Interviewer: What is the target?

Designer: It is a polymerase nucleotidyl transferase domain-containing protein from the FCB group of bacteria, and the sequence may cover only one domain of it. The binder is a 73-residue minibinder. Every structure here, and every gain, loss or lack of change, is a computed estimate, not a measurement.

Interviewer: Here are the two starting sequences.
Target: MKKKTKYLSRLIRLYVNAIDPKTEVILYGSRARGDERPDSDWDILVLTDYSVDLVTERKFRDKLYDLELDTGEPLSIFVYYKNDWQTKQRITPFYENVTREGLRI
Starting binder: MSKKKKFILKKLERFVRRHPEFKEEFEYLKGLAEKGELTLEIVAEVAERMAKRGPLTEKARAFIYIAEKLAEE

A model of the two together, with the target as the first chain:
């Protein structure tokens, strides 16, 4: 893992921990594969251990938006209830890609 | 246009490049943002129009979120 990827992943983990340290965070996409361009998004999947309503989703988006502003790094965020991810999303190409290349951070 | 506003506009553009189903909404909002006329009320109207076609998807909510941040600048 590149030094920048390690550093940003630590910051993402720390910012998410401020909401819920039990939340699983997966880096996927080019930053996880190591074939990113300098302006590539940081693709982030947040998996909660409880149902996600709009208020909860917004809390994670707001916190990680703060990180984007603090660092200037573009983040792309999706938030799922882990159970819904493992059942409802299991058949999607998105689930397959994240399972193949995702890095738990 | 402020540095922060340019950052957010570029973020929305990158999102739409990955999710071209939002291209028409993006071009509309971009035009208003460049003229300093984009408001949260306008973003809410776009979100309401999307919601008439069915419950908003995760992608649509991500688009709306970024659009709201753009409107706040």
């Amino acid at each position: 893992m590149k030094k920048k990827t390690k550093y940003l992943s630590r910051l993402i983990r720390l910012y998410v921990n401020a909401i819920d340290p039990k939340t699983e965070v997966i880096l996927y996409g080019s930053r996880a594969r190591g074939d990113e361009r300098p302006d590539s998004d940081w693709d982030i999947l947040v998996l909660t251990d409880y149902s996600v309503d709009l208020v909860t989703e917004r809390k994670f988006r707001d916190k990680l938006y703060d990180l984007e502003l603090d660092t200037g790094e573009p983040l792309s965020i999706f938030v799922y209830y882990k159970n819904d991810w493992q059942t409802k999303q299991r058949i999607t190409p998105f689930y397959e890609n994240v399972t193949r290349e995702g890095l738990r951070i | 246009m402020s540095k922060k506003k340019k950052f957010i506009l570029k973020k929305l553009e990158r999102f739409v490049r990955r999710h071209p189903e939002f291209k028409e909404e993006f071009e509309y909002l971009k035009g208003l943002a460049e003229k300093g006329e984009l408001t949260l009320e306008i973003v809410a109207e776009v979100a309401e129009r999307m919601a008439k076609r069915g419950p908003l998807t995760e992608k649509a909510r991500a688009f709306i979120y970024i659009a709201e941040k753009l409107a706040e600048e």
Where on the target does the binder sit?

Designer: On a patch made of helix, strand and loop. It is rich in acids: D39, D41, D43, E57, D62, E68 and E73. Two bases, R58 and R61, sit among them, along with greasy or aromatic residues such as L54, Y65, L69, F78 and Y80. In the starting model, binder helix 1 brings K4, F7, K11, R14 and R18 to this surface, and binder helix 4 brings E58, K59, R61, Y65, E68 and K69.

Interviewer: The first step is K4Q + K11P, both on binder helix 1. Does K4Q + K11P leave binding intact?

Designer: No, it is predicted to impair binding badly, so the start remains the running best. K4 rests on target L69, while K11 pairs its charge with target E68 and hydrogen-bonds to the backbone of L75. Afterwards Q4 and P11 only graze target K3 and Y7, and the whole binder docks differently. A likely factor is that proline has no charge to offer E68.

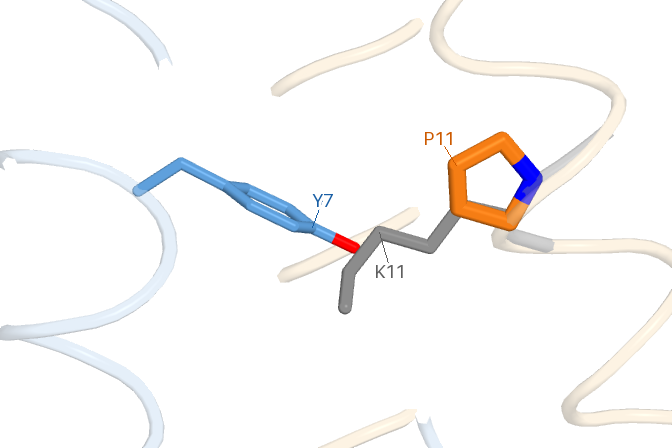
K11P, with the old binder laid onto the new pose: old side chain gray, new one orange, and target residue Y7 blue. These views use one predicted model apiece and draw its polar contacts as dashes; a bond that most other predictions lack is treated as absent in the text.

Interviewer: Next is E58P + E73Q. Position 58 is near the start of binder helix 4, and 73 is the end of the chain. Does binding survive E58P + E73Q intact?

Designer: Yes, and it is predicted to improve, so both replacements carry forward. E58 lies against target F78 and Y80; P58 keeps only Y80. E73 has no lasting contact, and Q73 just brushes target Y65. Perhaps a nonpolar proline suits an aromatic neighbor better than a charged acid does, but the contact list itself doesn't grow much, and the two replacements aren't separated.

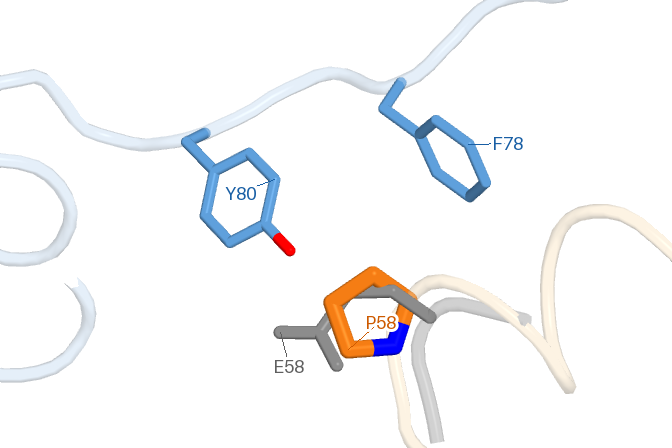
E58P beside target residues F78 and Y80.

Interviewer: Now R61W + A62F, neighbors on binder helix 4. Would R61W + A62F be a gain or a loss for binding to the target?

Designer: A loss, and a large one by prediction; the running best is unchanged. Binder R61 pairs with target E57, acid to base, and A62 lightly touches target R61, I77 and F78. With two bulky aromatics there, the model can't settle on a trustworthy arrangement, so the new contacts can't be read. Tryptophan can't replace the lost charge, which may be part of the problem.

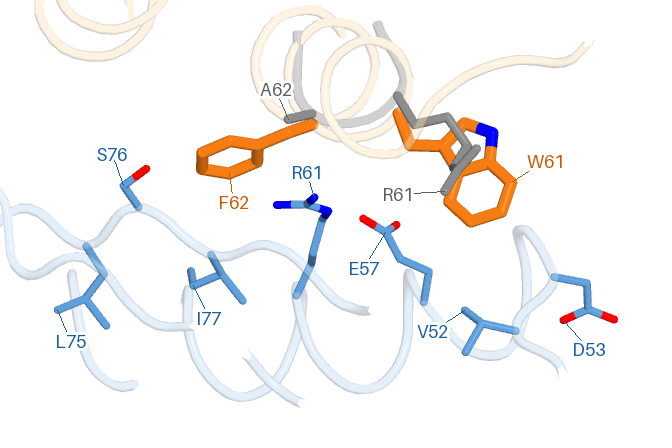
R61W and A62F among target residues V52, D53, E57, R61, L75, S76 and I77.

Interviewer: Then H19Y + K59E: a loop position, and one on binder helix 4. Does H19Y + K59E leave binding intact?

Designer: Yes, and it is predicted to improve it, so both replacements join the running best. H19 only skims target F78, whereas Y19 lies firmly against it. K59 already leans on F78, and E59 still does. The added aromatic contact from Y19 is a plausible source of the gain, though the pair is untested separately and the contacts don't say what E59 adds.

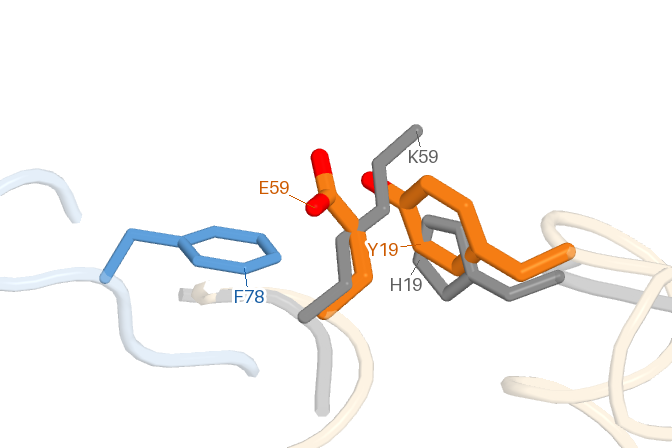
H19Y and K59E around target residue F78.

Interviewer: What about F7Y + Y65V, one on helix 1 and one on helix 4? Does binding survive F7Y + Y65V intact?

Designer: No, it is predicted to weaken, and the running best stands. F7 covers target E68, G72, E73 and P74; Y7 moves to target Y65 and hydrogen-bonds to E68. Binder Y65 touches target R58, R61, D62 and Y65, with hydrogen bonds to D62 and to the backbone of R61 and D62. V65 keeps some packing, but its side chain has no polar group to make those bonds, a likely cost. K4, K11 and R14 also lose packing.

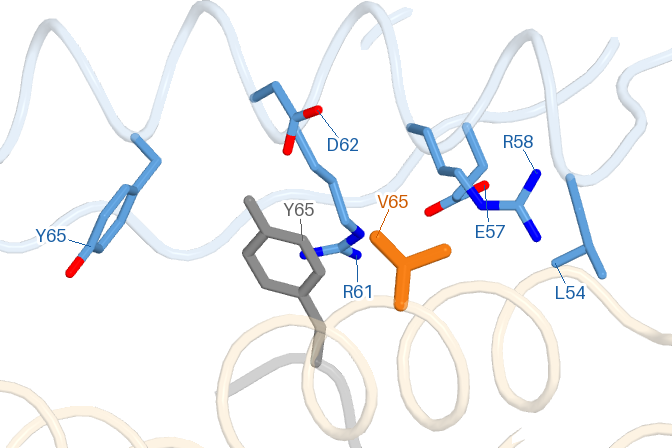
Y65V near target residues L54, E57, R58, R61, D62 and Y65.

Interviewer: Next, P58W + R61E, both on binder helix 4. Would P58W + R61E be a gain or a loss for binding to the target?

Designer: A loss, again predicted to be large, so neither replacement is kept. W58 reaches more than P58 does, touching target E57, F78 and Y80 instead of F78 alone. But R61, which pairs with target E57 and packs against L54, becomes an acid that merely skims both. Two negative charges facing each other probably repel. The larger aromatic contact doesn't make up for whatever is lost.

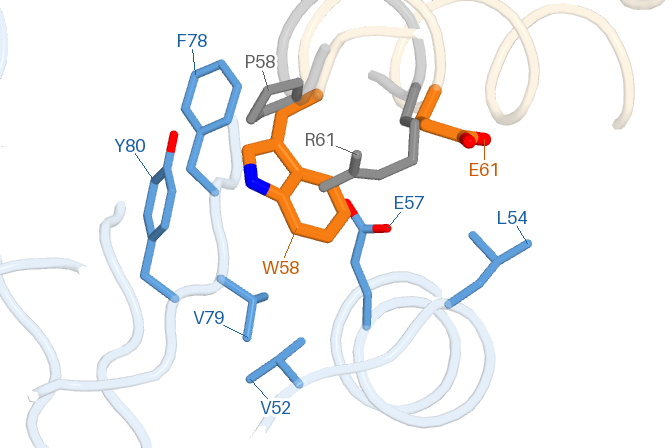
P58W and R61E near target residues V52, L54, E57, F78, V79 and Y80.

Interviewer: K11P returns, now with A62H on helix 4. Does K11P + A62H leave binding intact?

Designer: No, it is predicted to impair binding severely; the running best holds. H62 does find new partners, a hydrogen bond to target R61 and packing on S76. P11 touches target P74 but gives up the charge pair with E68 and the hydrogen bond to the L75 backbone. Losing that charge is the simplest explanation, though H62 may contribute. K4 and F7 also lose contacts.

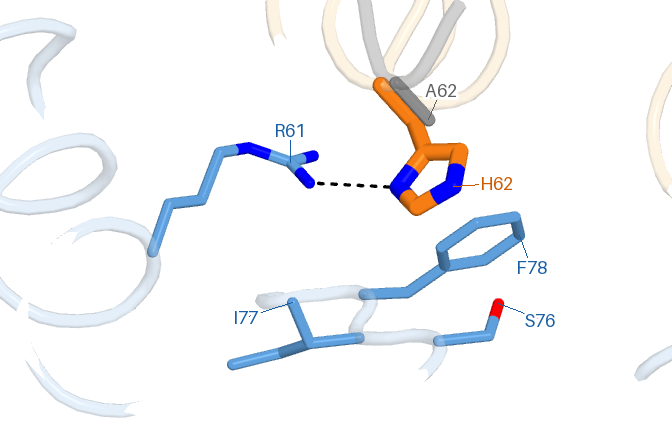
A62H among target residues R61, S76, I77 and F78.

Interviewer: Now R61Y + K69Y, two tyrosines on binder helix 4. Does binding survive R61Y + K69Y intact?

Designer: No, it is predicted to weaken, and the running best stays put. Y61 swaps target L54 and E57 for Y80. K69 sits near target R58, a like charge, while pairing with D62 and packing on Y65. Y69 gains contacts there, including a hydrogen bond to D62. Still, the binder shifts, and F7 leaves G72 and E73. The missing charge pair between binder R61 and target E57 may matter most.

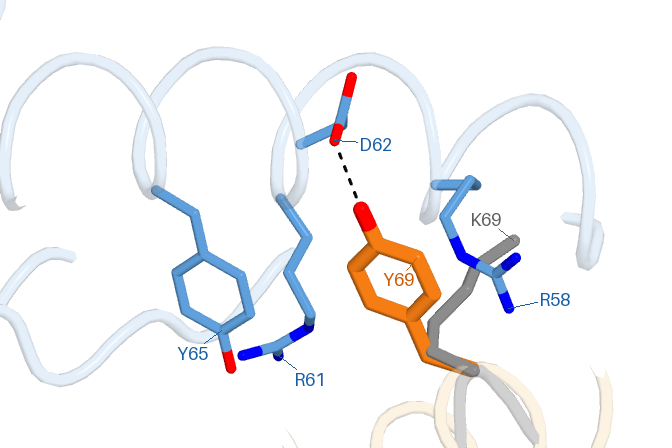
K69Y, with the old binder laid onto the new pose, near target residues R58, R61, D62 and Y65.

Interviewer: R14K + K69W touches both binding helices. Would R14K + K69W be a gain or a loss for binding to the target?

Designer: A loss, and the predicted drop is large; nothing carries forward. K14 keeps the charge pair with target D41 and hydrogen-bonds to the D39 backbone, but no longer packs on P74. W69 lies on target Y65 and L69, without K69's charge pair to D62. An uncharged ring can't pair with that acid, which may hurt. Contacts from K4 to L69 and from F7 to G72 and E73 go too.

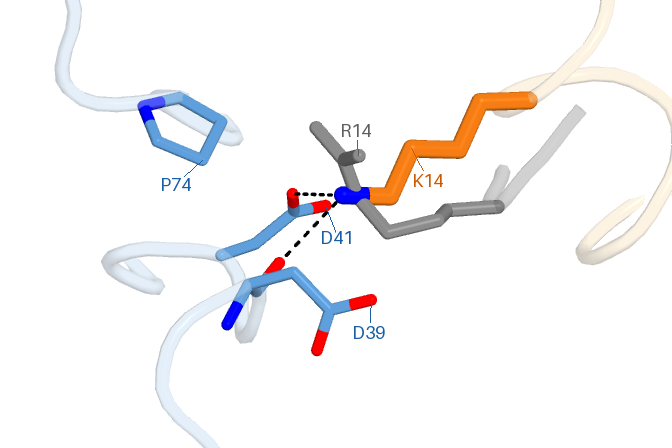
R14K near target residues D39, D41 and P74.

Interviewer: Next is R61Y + A62K, side by side on binder helix 4. Does R61Y + A62K leave binding intact?

Designer: No, it is predicted to impair binding greatly, and the running best is untouched. R61 gives up its place against target L54 and E57, and A62 its light touch on target R61 and F78. The model offers no dependable arrangement for either new side chain, so their contacts explain nothing. One can only suspect that moving the positive charge from 61 to 62 doesn't serve E57 equally well.

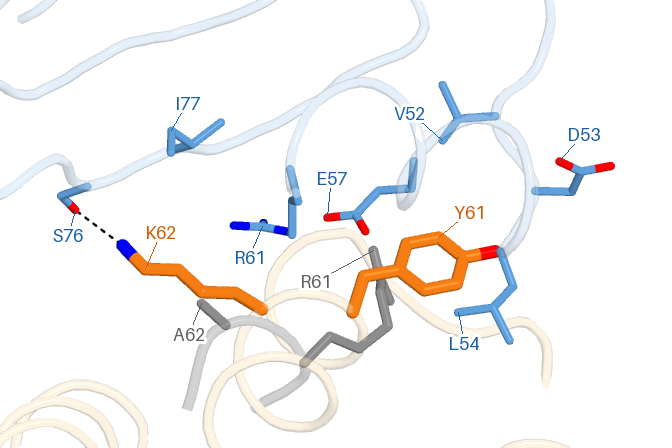
R61Y and A62K near target residues V52, D53, L54, E57, R61, S76 and I77.

Interviewer: A62V + K69I puts two greasy side chains on helix 4. Does binding survive A62V + K69I intact?

Designer: No, it is predicted to weaken a great deal, so the running best remains. V62 presses more firmly on target R61 and F78, and I69 still packs on Y65. What I69 can't do is pair with the acid D62, a possible reason for the fall. On helix 1, R14 and R18 gain polar contacts with D39 and D41, while K4 leaves L69 and F7 leaves G72 and E73.

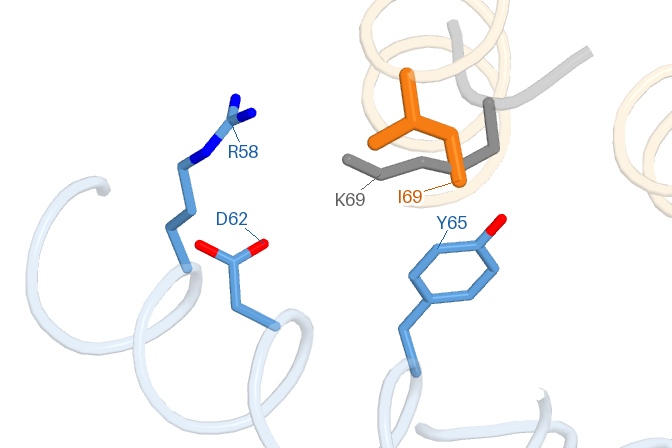
K69I beside target residues R58, D62 and Y65.

Interviewer: Now P58F + R61K, which keeps a positive charge at 61. Would P58F + R61K be a gain or a loss for binding to the target?

Designer: A loss, a large one in the predictions, and neither replacement is adopted. F58 adds target Y80 to the existing contact with F78. K61 has the right charge but only grazes E57, and no longer reaches L54. So charge alone seems insufficient at 61; arginine's larger end group may suit the spot better. Binder Y65 also loses its packing on target Y65.

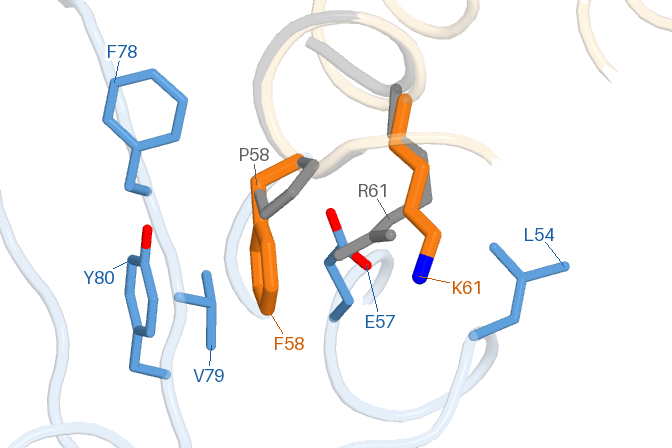
P58F and R61K near target residues L54, E57, F78, V79 and Y80.

Interviewer: I8L + A47K is next, on binder helices 1 and 3. Does I8L + A47K leave binding intact?

Designer: Yes, and it is predicted to improve it; both replacements enter the running best. The contacts don't explain why. I8 packs on target Y65, while L8 only brushes Y65 and E68. Position 47 has no lasting contact before or after, and K69 even loses its charge pair with D62. Any benefit may come from something other than direct contact.

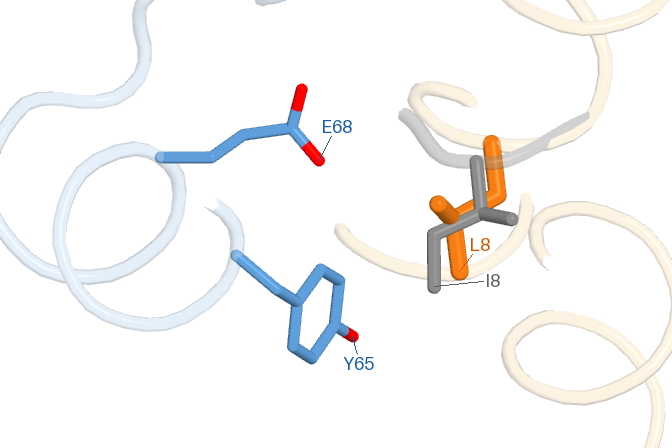
I8L near target residues Y65 and E68.

Interviewer: Then R18K + Y65W, on helices 1 and 4. Does binding survive R18K + Y65W intact?

Designer: No, it is predicted to weaken, and the running best stays. K18 holds target D43 and adds D41, so acids there accept either base. W65 still packs on target R58, R61 and Y65 and hydrogen-bonds to D62, but loses the bonds to the backbone of R61 and D62. Those lost polar contacts are a reasonable suspect. F7 also leaves G72, E73 and P74.

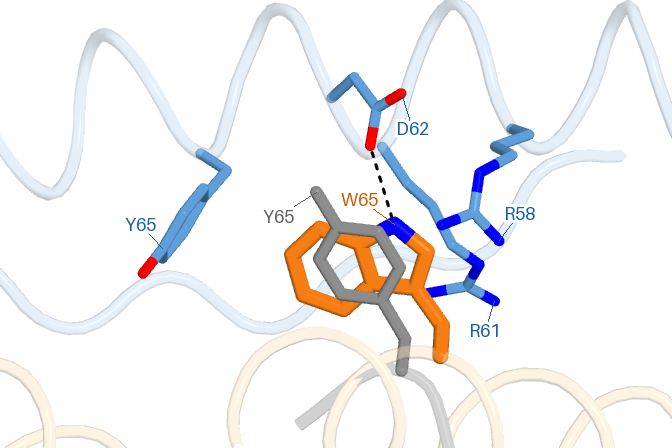
Y65W among target residues R58, R61, D62 and Y65.

Interviewer: What of A62G + E68K, both on binder helix 4? Would A62G + E68K be a gain or a loss for binding to the target?

Designer: A loss, predicted to be large; the running best is kept. Binder E68 pairs with target R58, but K68 sets a positive charge beside that arginine, so repulsion probably replaces attraction. G62 still touches target R61 lightly but no longer F78. Binder Y65 also loses its hydrogen bond to the R61 backbone.

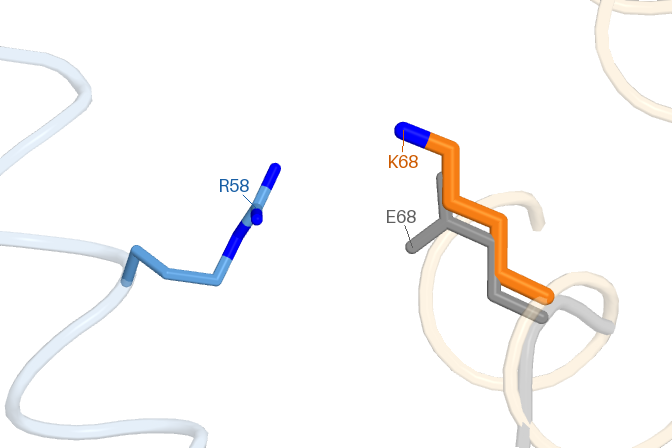
E68K beside target residue R58.

Interviewer: F7I + E59L spans helix 1 and helix 4. Does F7I + E59L leave binding intact?

Designer: No, it is predicted to impair binding, so F7 and E59 stay. F7 spreads over target E68, G72, E73 and P74, while I7 makes no lasting contact at all. The smaller, non-aromatic side chain probably can't cover that surface. L59 still packs on F78, as E59 does. New contacts from L8, R18 and the backbone of P58 don't offset the predicted loss.

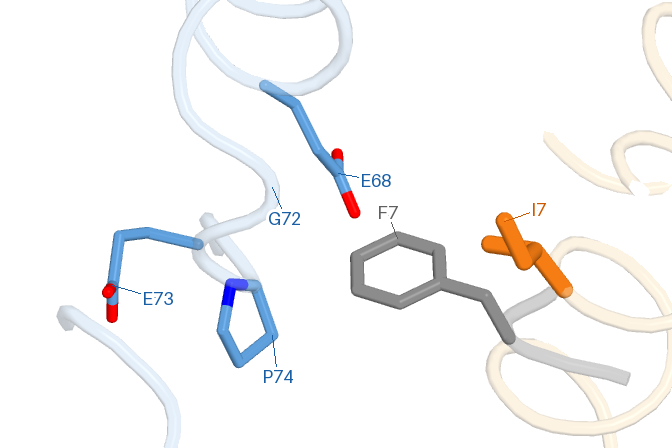
F7I near target residues E68, G72, E73 and P74.

Interviewer: Now A62K + E68Y on binder helix 4. Does binding survive A62K + E68Y intact?

Designer: No, it is predicted to weaken severely, and the running best stands. K62 gains plenty: packing on target R61, S76 and F78, plus a hydrogen bond to S76. Y68, however, touches nothing lasting, and the charge pair with target R58 is gone, which may outweigh those gains. F7 also pulls away from G72, E73 and P74.

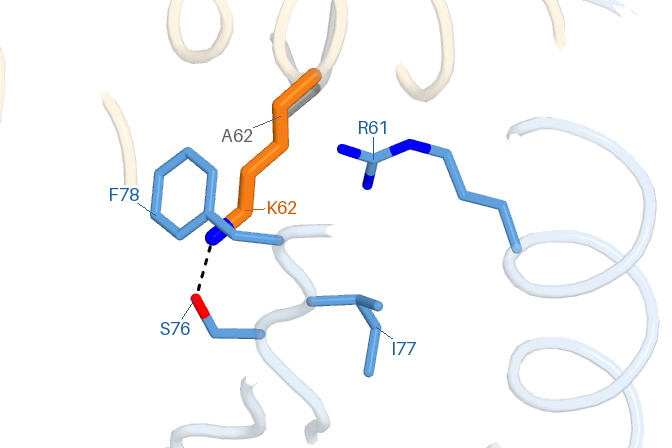
A62K among target residues R61, S76, I77 and F78.

Interviewer: And K11I + A62Y, on helices 1 and 4? Would K11I + A62Y be a gain or a loss for binding to the target?

Designer: A loss, large by prediction, so neither is carried forward. Y62 packs on target R61 and S76 and hydrogen-bonds to the L75 backbone. I11 only skims E68, giving up K11's charge pair and its own bond to that backbone. An uncharged side chain can't answer the acid, a likely part of the loss.

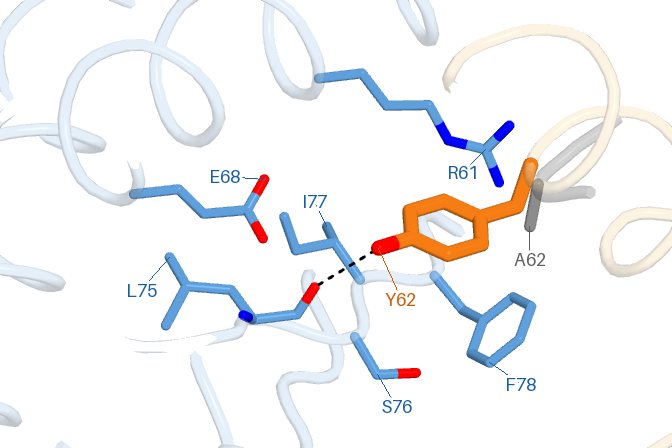
A62Y near target residues R61, E68, L75, S76, I77 and F78.

Interviewer: Which design is the overall best?

Designer: The one carrying E58P, E73Q, H19Y, K59E, I8L and A47K. It is predicted to bind far better than the start, with a confidently modelled interface.
Final binder: MSKKKKFLLKKLERFVRRYPEFKEEFEYLKGLAEKGELTLEIVAEVKERMAKRGPLTPEARAFIYIAEKLAEQ

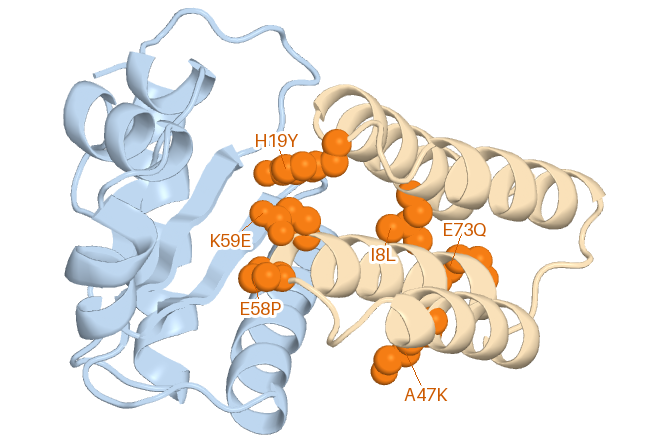
The whole final complex, target pale blue and binder pale orange, with the side chains that differ from the start as orange spheres.

Interviewer: So what does this target want from a binder?

Designer: The predictions favor charges matched to the patch. On helix 1, K11 answers target E68, and R14 and R18 answer D41 and D43; proline and isoleucine at 11 both fare badly. On helix 4, the predictions favor arginine at 61 for E57 and L54, since tryptophan, tyrosine, glutamate and even lysine all come with losses. An acid at 68 suits target R58, where lysine and tyrosine do not.

They also favor aromatics in particular places: F7 over the E68 to P74 stretch, Y19 on F78, and Y65, which combines ring packing with hydrogen bonds. Lysine at 69 is worth keeping, although its pairing with D62 comes and goes, so that contact can't be the whole story.

What to avoid is trading these anchors for extra contact nearby. Alanine at 62 is the clearest caution: larger side chains there often gain contacts, yet every replacement, glycine included, accompanies a loss. Each was paired with another replacement, as was every step here, so the blame at any single position stays provisional. That applies to W58 and F58 too, which were only tried with R61 altered.